Designing a minibinder for FlgN

The target is the flagellar biosynthesis protein FlgN from Sphingomonadaceae: MIAELSRLMTEQQIEIARGQVEINRQTQAMNLLKDRTALKEELFAAIKAREDEITFLGDPYGDHKPEALYALWKVENKAKVFFGEDVQSLVMKIGEQLKRRNDILMKIRHPKQKGDISMNDEATAAYSAIVELKDELGFAIDRYSSMGHIRMLD

The starting binder is: SAYDDLVEALNLFADQVKANASDDVLEKYIIAIEIRARHYAKVNGLDLEKVLSEVEETIKKIKS

The predicted pose of the binder on its target:
């Protein structure tokens, strides 16, 4: 009787431990999903803030420090921790197009360049590239969130 | 959408006009509106010159 009760208690403790491991795995997966969702929102907000800084706040080489650029770099560094190389590559490409757009807009705003319509086409191309890359980034990030949710098992 | 982005730039421009922003500031918004209008026309297959003309008329109405 004592040996039988000890075996049954041991089997019950094993089942409880398995349940706790599964709850911990589900909790970790949910926390990762929350972190990736929050980081996605933060990343797109930082990209928009940098776009607005380039577009409306003027010359980053003049009287204005590019504070939105610095904030974007911080969020990009966080993104490297939570996402794979496909997301990191898209973030890098967006950064390259943001720099390109900033350089073009600085030239357009310069008094000697103000009427140059060739720069308008180039500025539009950079703007359009960023719109496309942001769509691709959204899809790439969403794949990580779906994969994390689906891949809770080892 | 491209249309919503263009409308956003027009609304921001209108806010700056209401705030009596300088011509230098307003020009930054006009450039932004033109770029977004060119993108809008391209992705929707619209006549670029017609779109730019309509946007220019809207800018003039806002400033008046």
């Amino acid at each position: 009787m004592i040996a039988e009760l000890s075996r049954l208690m041991t089997e019950q403790q094993i089942e409880i431990a398995r349940g706790q491991v599964e709850i911990n795995r589900q909790t970790q997966a949910m926390n990762l999903l929350k972190d990736r969702t929050a980081l996605k929102e933060e990343l797109f907000a930082a990209i928009k803030a940098r776009e607005d800084e380039i577009t409306f706040l003027g010359d980053p080489y003049g009287d204005h420090k590019p504070e939105a650029l610095y904030a974007l770099w911080k969020v990009e560094n966080k993104a490297k921790v939570f996402f794979g190389e496909d997301v990191q590559s898209l973030v890098m490409k967006i950064g390259e197009q943001l720099k390109r757009r900033n350089d073009i807009l600085m030239k357009i705003r310069h008094p000697k360049q103000k009427g140059d319509i060739s720069m308008n086409d180039e500025a539009t191309a950079a703007y359009s590239a960023i719109v496309e890359l942001k769509d691709e980034l959204g899809f790439a990030i969403d794949r990580y969130s779906s994969m994390g949710h689906i891949r809770m098992l080892d | 959408s491209a249309y919503d982005d263009l409308v956003e730039a027009l609304n921001l421009f209108a806010d700056q006009v209401k705030a009596n922003a300088s011509d230098d500031v307003l020009e930054k918004y006009i450039i932004a509106i033109e770029i977004r209008a060119r993108h809008y026309a391209k992705v929707n297959g619209l006549d670029l010159e017609k779109v730019l003309s309509e946007v220019e008329e809207t800018i003039k109405k806002i400033k008046s």

All structures and binding changes here are computed predictions, not measurements.

1. What happens with E8D, L12A and E27H? On the binder's first helix, E8 forms a salt bridge with target K48 and L12 rests against target F56, while on its second, E27 pairs with target K114. Predicted binding is much weaker, with no reliable placement of the binder. Shortening E8 and L12 may pull both away from their partners.

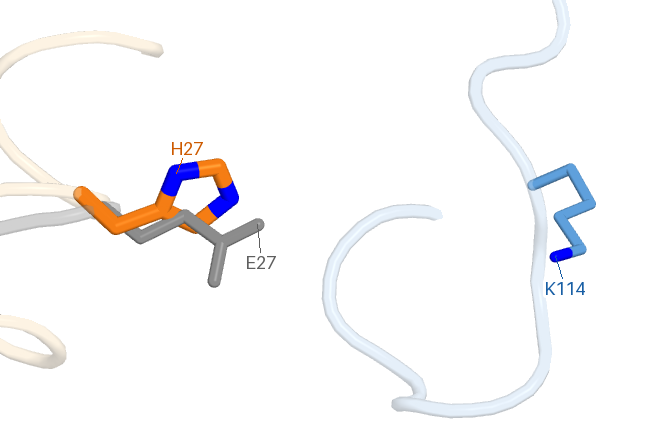
E27H near target K114, with the old side chain gray, the new one orange and target residues blue, as in all close-ups. Dashes in these pictures mark polar contacts in a single prediction; the text goes by what most predictions agree on, which may be fewer bonds.

2. How do E27Q, I35L and R36I fare, all on the second helix? Binder E27 pairs with target K114, I35 touches target A123 and Y127, and R36 lies against Y127, near the similarly charged target R101. The combination is predicted to be very harmful. The pose becomes uncertain, and no single swap can be blamed.

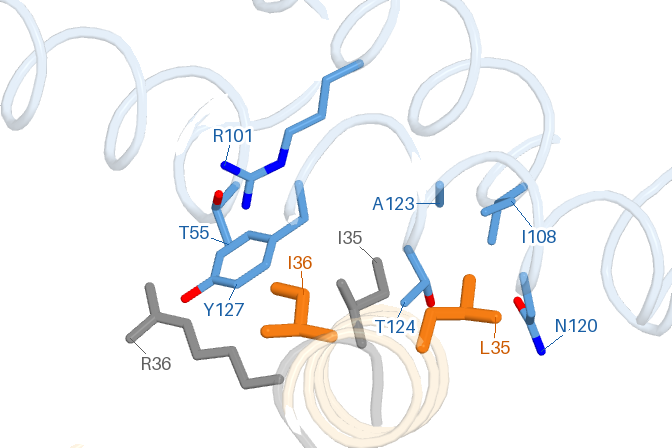
R36I and I35L overlaid on the parent's pose, near target R101, A123 and Y127.

3. Binder Y29 and I31, also on the second helix, meet target F56 and I108 respectively. What do Y29W and I31D do? Predicted binding is greatly reduced, and the model cannot settle on a pose. A charge beside greasy I108 may be costly, as may a larger ring beside F56.

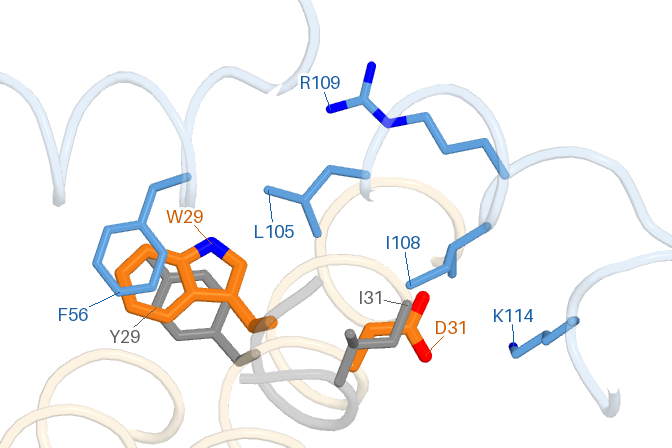
Y29W and I31D near target F56 and I108.

4. What about D24E and E49D, on the binder's second and third helices, where neither residue steadily touches the target? Predicted binding is essentially unchanged. The replacements keep their charge and make no lasting contact either, which probably explains the tolerance. The starting binder remains the parent sequence.

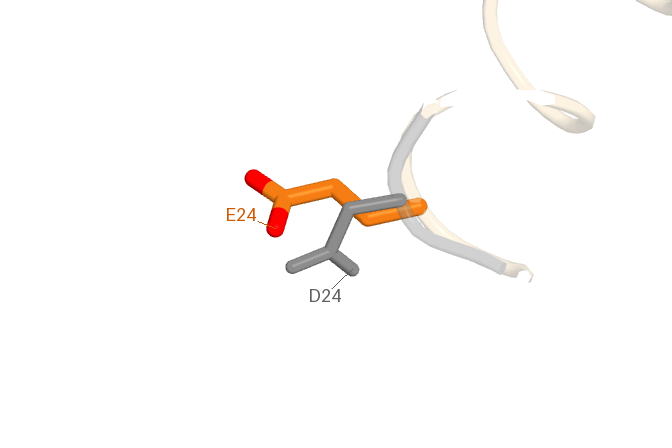
D24E, with no target residue close enough to draw.

5. Binder E8 pairs with target K48, and R38, on the second helix, leans on target T124. What follows from E8Q and R38F? The design is predicted to bind far more weakly and has no dependable pose. Glutamine cannot keep the salt bridge, and a rigid ring may fit poorly beside T124.

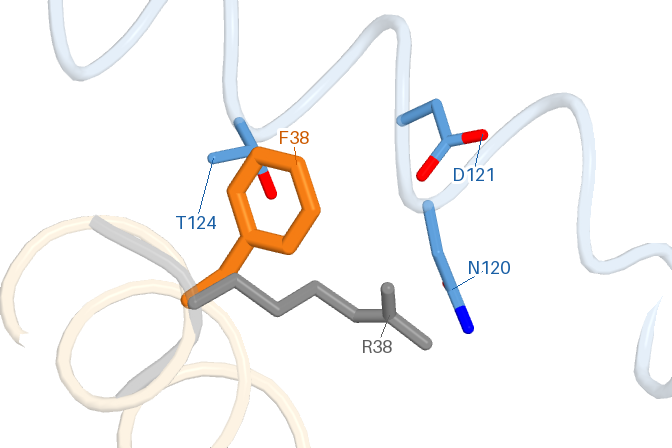
R38F overlaid on the parent's pose, near target D121 and T124.

6. What if E8A replaces the partner of target K48, while E34D shortens a second-helix residue that grazes target N120? Predicted binding is much weaker. Binder A8 makes no steady contact, whereas D34 still grazes N120. The lost salt bridge is the likelier cause, consistent with the other swaps of E8.

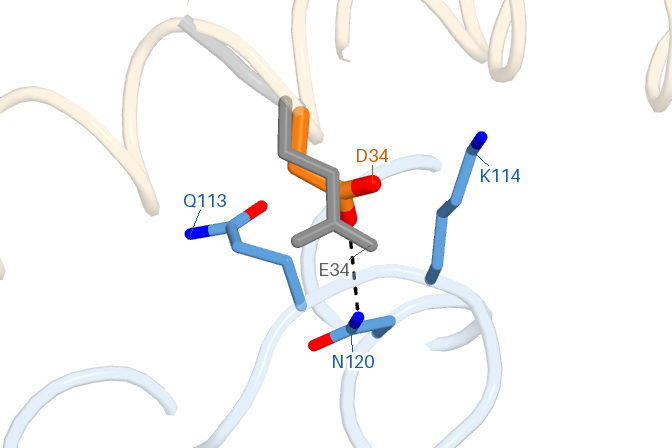
E34D near target N120.

7. On the binder's second helix, K28 lies against target R109, and I35 against target A123 and Y127. How do K28R and I35N play out? Predicted binding is improved, and this design becomes the parent sequence. R28 hydrogen-bonds to the backbone of target F56 and L57, though it sits near the like charge of R109. N35 touches A123 and hydrogen-bonds to target R101 and T124, and binder D5 gains a hydrogen bond to Y127. The site around position 35 seems to offer polar partners that isoleucine cannot use, although the swaps cannot be credited separately.

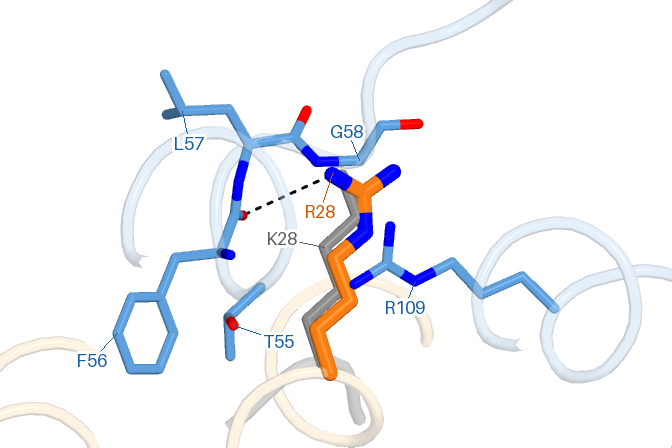
K28R near target F56, L57 and R109.

8. Binder E27 now only brushes target K114, while Y29 still meets target F56. What comes of E27A with Y29W? The pair is predicted to be very harmful, leaving the pose unresolved. Tryptophan also featured in design 3, suggesting that it fits badly beside F56, but it is not tested alone.

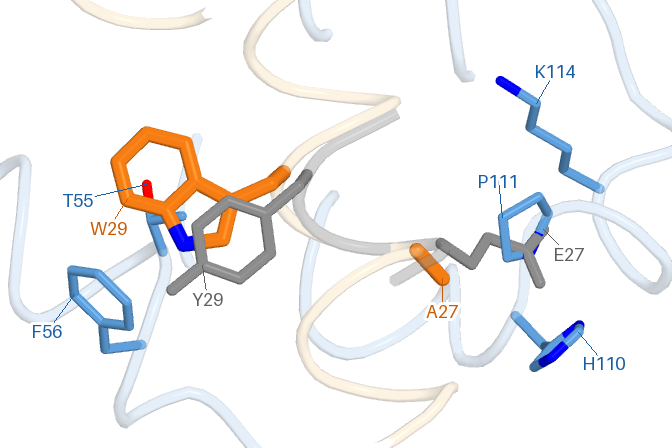
Y29W and E27A near target F56 and K114.

9. What is the effect of N35T and E49D, given that binder N35 hydrogen-bonds to target R101 and T124 and E49 has no steady partner? Predicted binding drops sharply, and no trustworthy pose emerges. Since E49D appeared harmless in design 4, suspicion falls on threonine, which is branched and may not reach asparagine's partners.

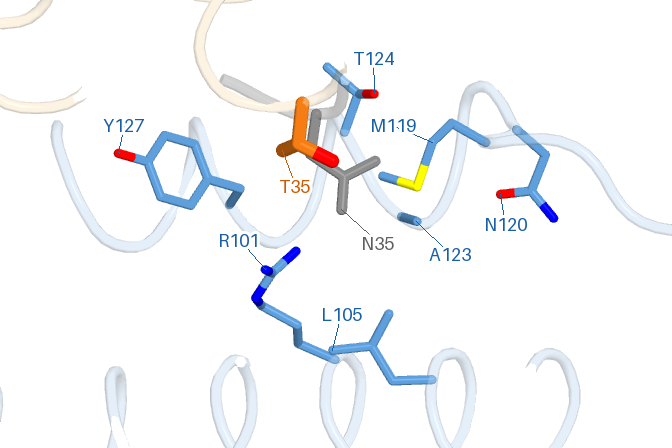
N35T near target R101, A123 and T124.

10. Binder L10, on the first helix, has no steady target contact, and E34 skims target N120. Where do L10Y and E34Q lead? Predicted binding is stronger, and both swaps enter the parent sequence. Q34 hydrogen-bonds to N120, while Y10 still has no partner. A neutral amide can both donate and accept hydrogen bonds, which plausibly suits N120, though an indirect effect of Y10 is possible.

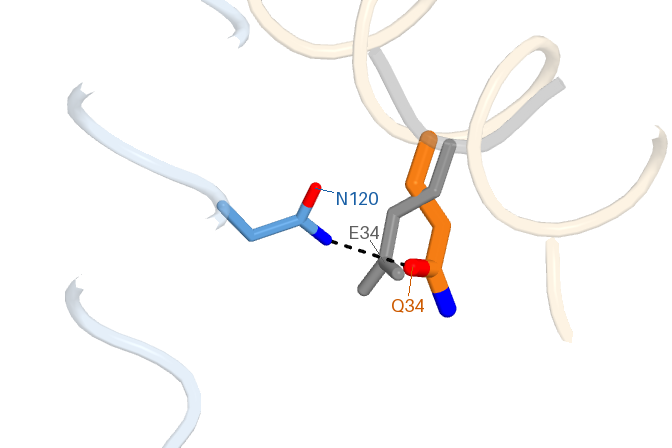
E34Q beside target N120.

11. How does the binder take D5E, R28K and A32V? Its first-helix D5 hydrogen-bonds to target Y127, R28 bonds to the backbone of target F56, and second-helix A32 nestles against F56. Predicted binding is greatly reduced, with no clear pose. Each swap is chemically mild, but valine may crowd F56, and the others may disturb hydrogen bonds.

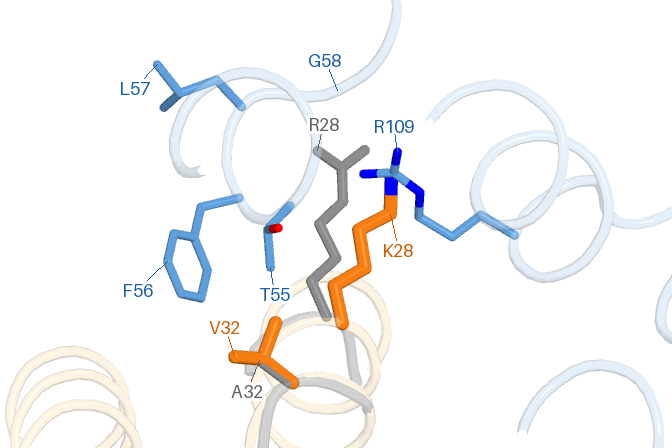
R28K and A32V overlaid on the parent's pose, near target F56 and R109.

12. Binder L12 touches target F56, and Q34 bonds to target N120. What do L12V and Q34F bring? They are predicted to be very harmful, and the binder's position becomes doubtful. Phenylalanine cannot supply that hydrogen bond, and valine offers F56 less surface.

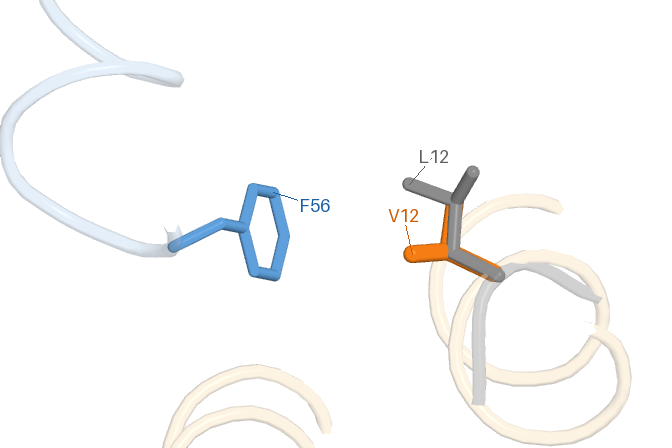
L12V overlaid on the parent's pose, beside target F56.

13. What about Y29D and R38Q, where binder Y29 meets target F56, and R38 touches target T124 and now pairs with target D121? Predicted binding is far weaker, without a credible pose. The salt bridge cannot survive, but replacing an aromatic ring with a charge beside F56 may matter more.

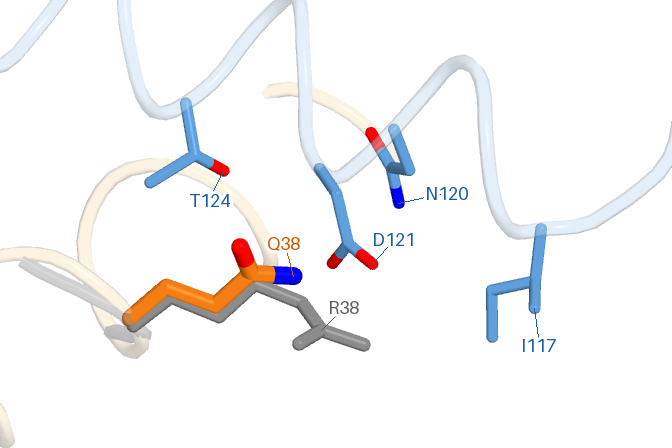
R38Q overlaid on the parent's pose, near target D121 and T124.

14. Binder E27 now lacks a steady partner, I31 lightly touches target L105, I108 and N120, and R36 rests on target Y127. How do E27D, I31Y and R36E fare? Predicted binding falls steeply, and the model finds no firm placement. Tyrosine may be too bulky at position 31, though the charge reversal at 36 could also contribute.

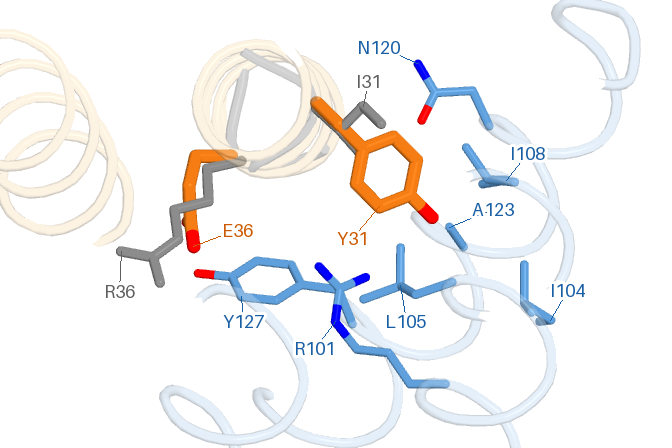
I31Y and R36E overlaid on the parent's pose, near target R101, I108 and Y127.

15. What happens with E27Q, R28Q and R38S? Binder E27 has no steady contact, R28 bonds to the backbone of target F56 beside target R109, and R38 meets target D121 and T124. The set is predicted to be helpful and passes into the parent sequence. Q28 hydrogen-bonds to the backbone of target L57 and G58, while binder D24 and V25 now touch target P60 and G58 respectively. Q27 has no partner, and S38 keeps T124, so the D121 salt bridge appears dispensable. Removing a positive charge beside R109 may let the binder settle against this target loop.

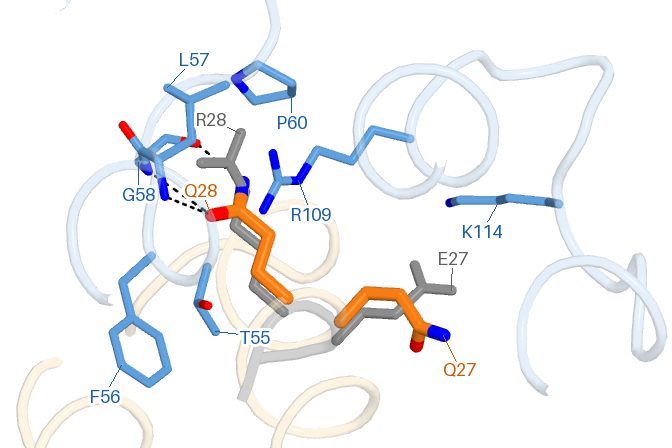
R28Q and E27Q near target L57, G58, P60 and R109.

16. Binder Y29 meets target F56, S38 meets target T124, and second-helix H39 lies among target Y127, S128 and V131, hydrogen-bonding to S128. What do Y29F, S38L and H39Y do? Predicted binding is much reduced, and the pose is unreliable. Larger side chains at 38 and 39 may crowd the target helix, and the lost hydroxyl at 29 may also count.

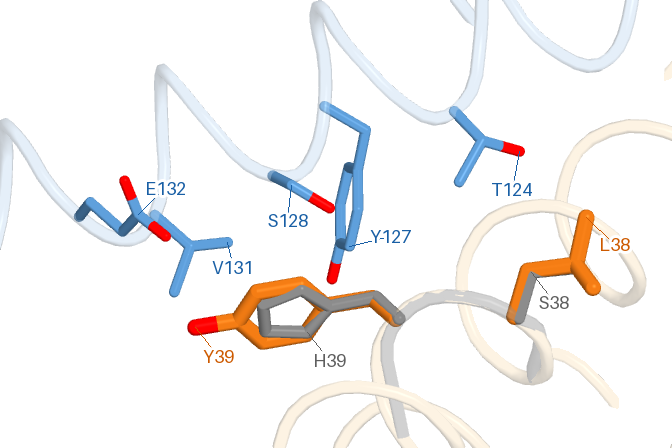
H39Y and S38L overlaid on the parent's pose, near target T124, Y127, S128 and V131.

17. What follows from Q28Y and N35I, when binder Q28 bonds to the backbone of target L57 and G58, and N35 to target R101, N120 and T124? The design is predicted to bind much more weakly. Y28 touches target G58 and R109, and I35 touches target A123 and Y127, but the hydrogen bonds are gone. Binder D24 and V25 leave the loop, and Q34 loses its bond to N120. Nonpolar contact seems a poor substitute for these amides.

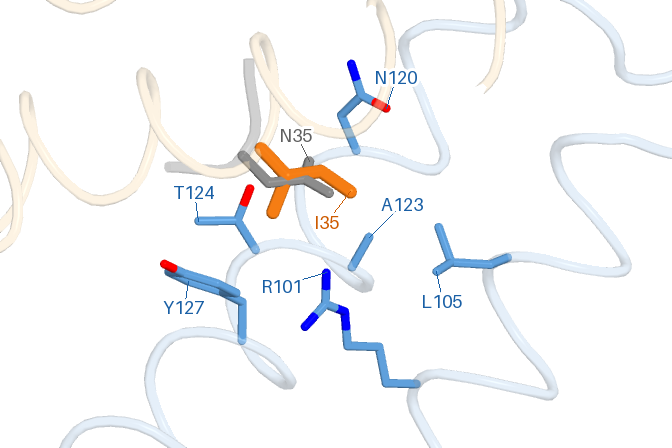
N35I near target R101, N120, A123, T124 and Y127.

18. Binder L12 rests against target F56, and Q28 bonds to the backbone of target L57 and G58. How do L12V and Q28R turn out? Predicted binding is far weaker. V12 still reaches F56, but R28 sits by target R109 without backbone bonds, and binder D24 and V25 lose the loop. Arginine was part of a gain over lysine in design 7, yet neutral glutamine seems to suit this site better. The smaller valine may share the blame.

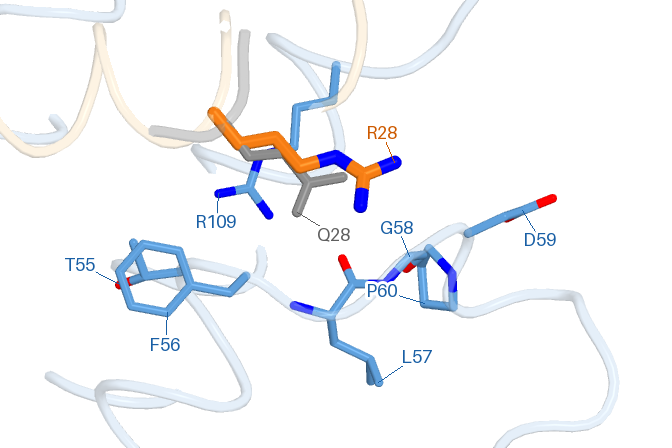
Q28R near target L57, G58, P60 and R109.

The best is design 15, which carries L10Y, E27Q, K28Q, E34Q, I35N and R38S and has a confidently modelled interface and far stronger predicted binding than the start: SAYDDLVEAYNLFADQVKANASDDVLQQYIIAIQNRASHYAKVNGLDLEKVLSEVEETIKKIKS

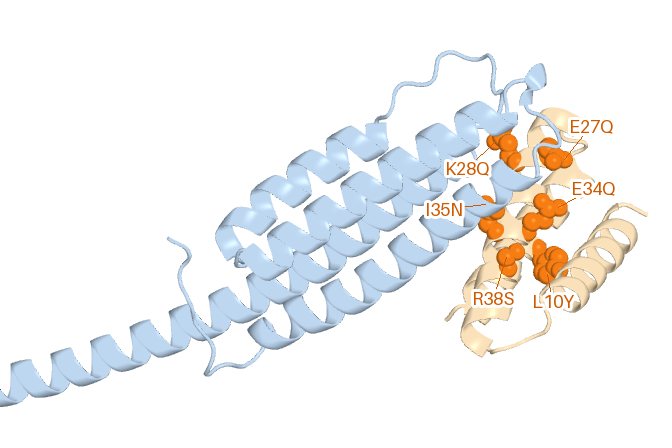
The final complex, with the target pale blue, the binder pale orange and side chains that differ from the start as orange spheres.

For this target, the predictions favor neutral amides at the binder's polar contacts: Q28 for the backbone of target L57 and G58, Q34 for target N120, and N35 for target R101, N120 and T124. They favor keeping binder L12, Y29 and small A32 around target F56, and I31 against target I108. Binder E8 supplies an acid long enough to reach target K48, while D5, R36 and H39 gather around target Y127, with H39 also bonding to target S128. Serine suffices at binder position 38.

The predictions disfavor shortening or neutralizing binder E8, a positive charge at 28 in place of glutamine, acids at 29 or 31, nonpolar residues at 34 or 35, and added bulk at 29, 31, 32 or 39. Because every design changes several residues, these preferences are inferences from combinations.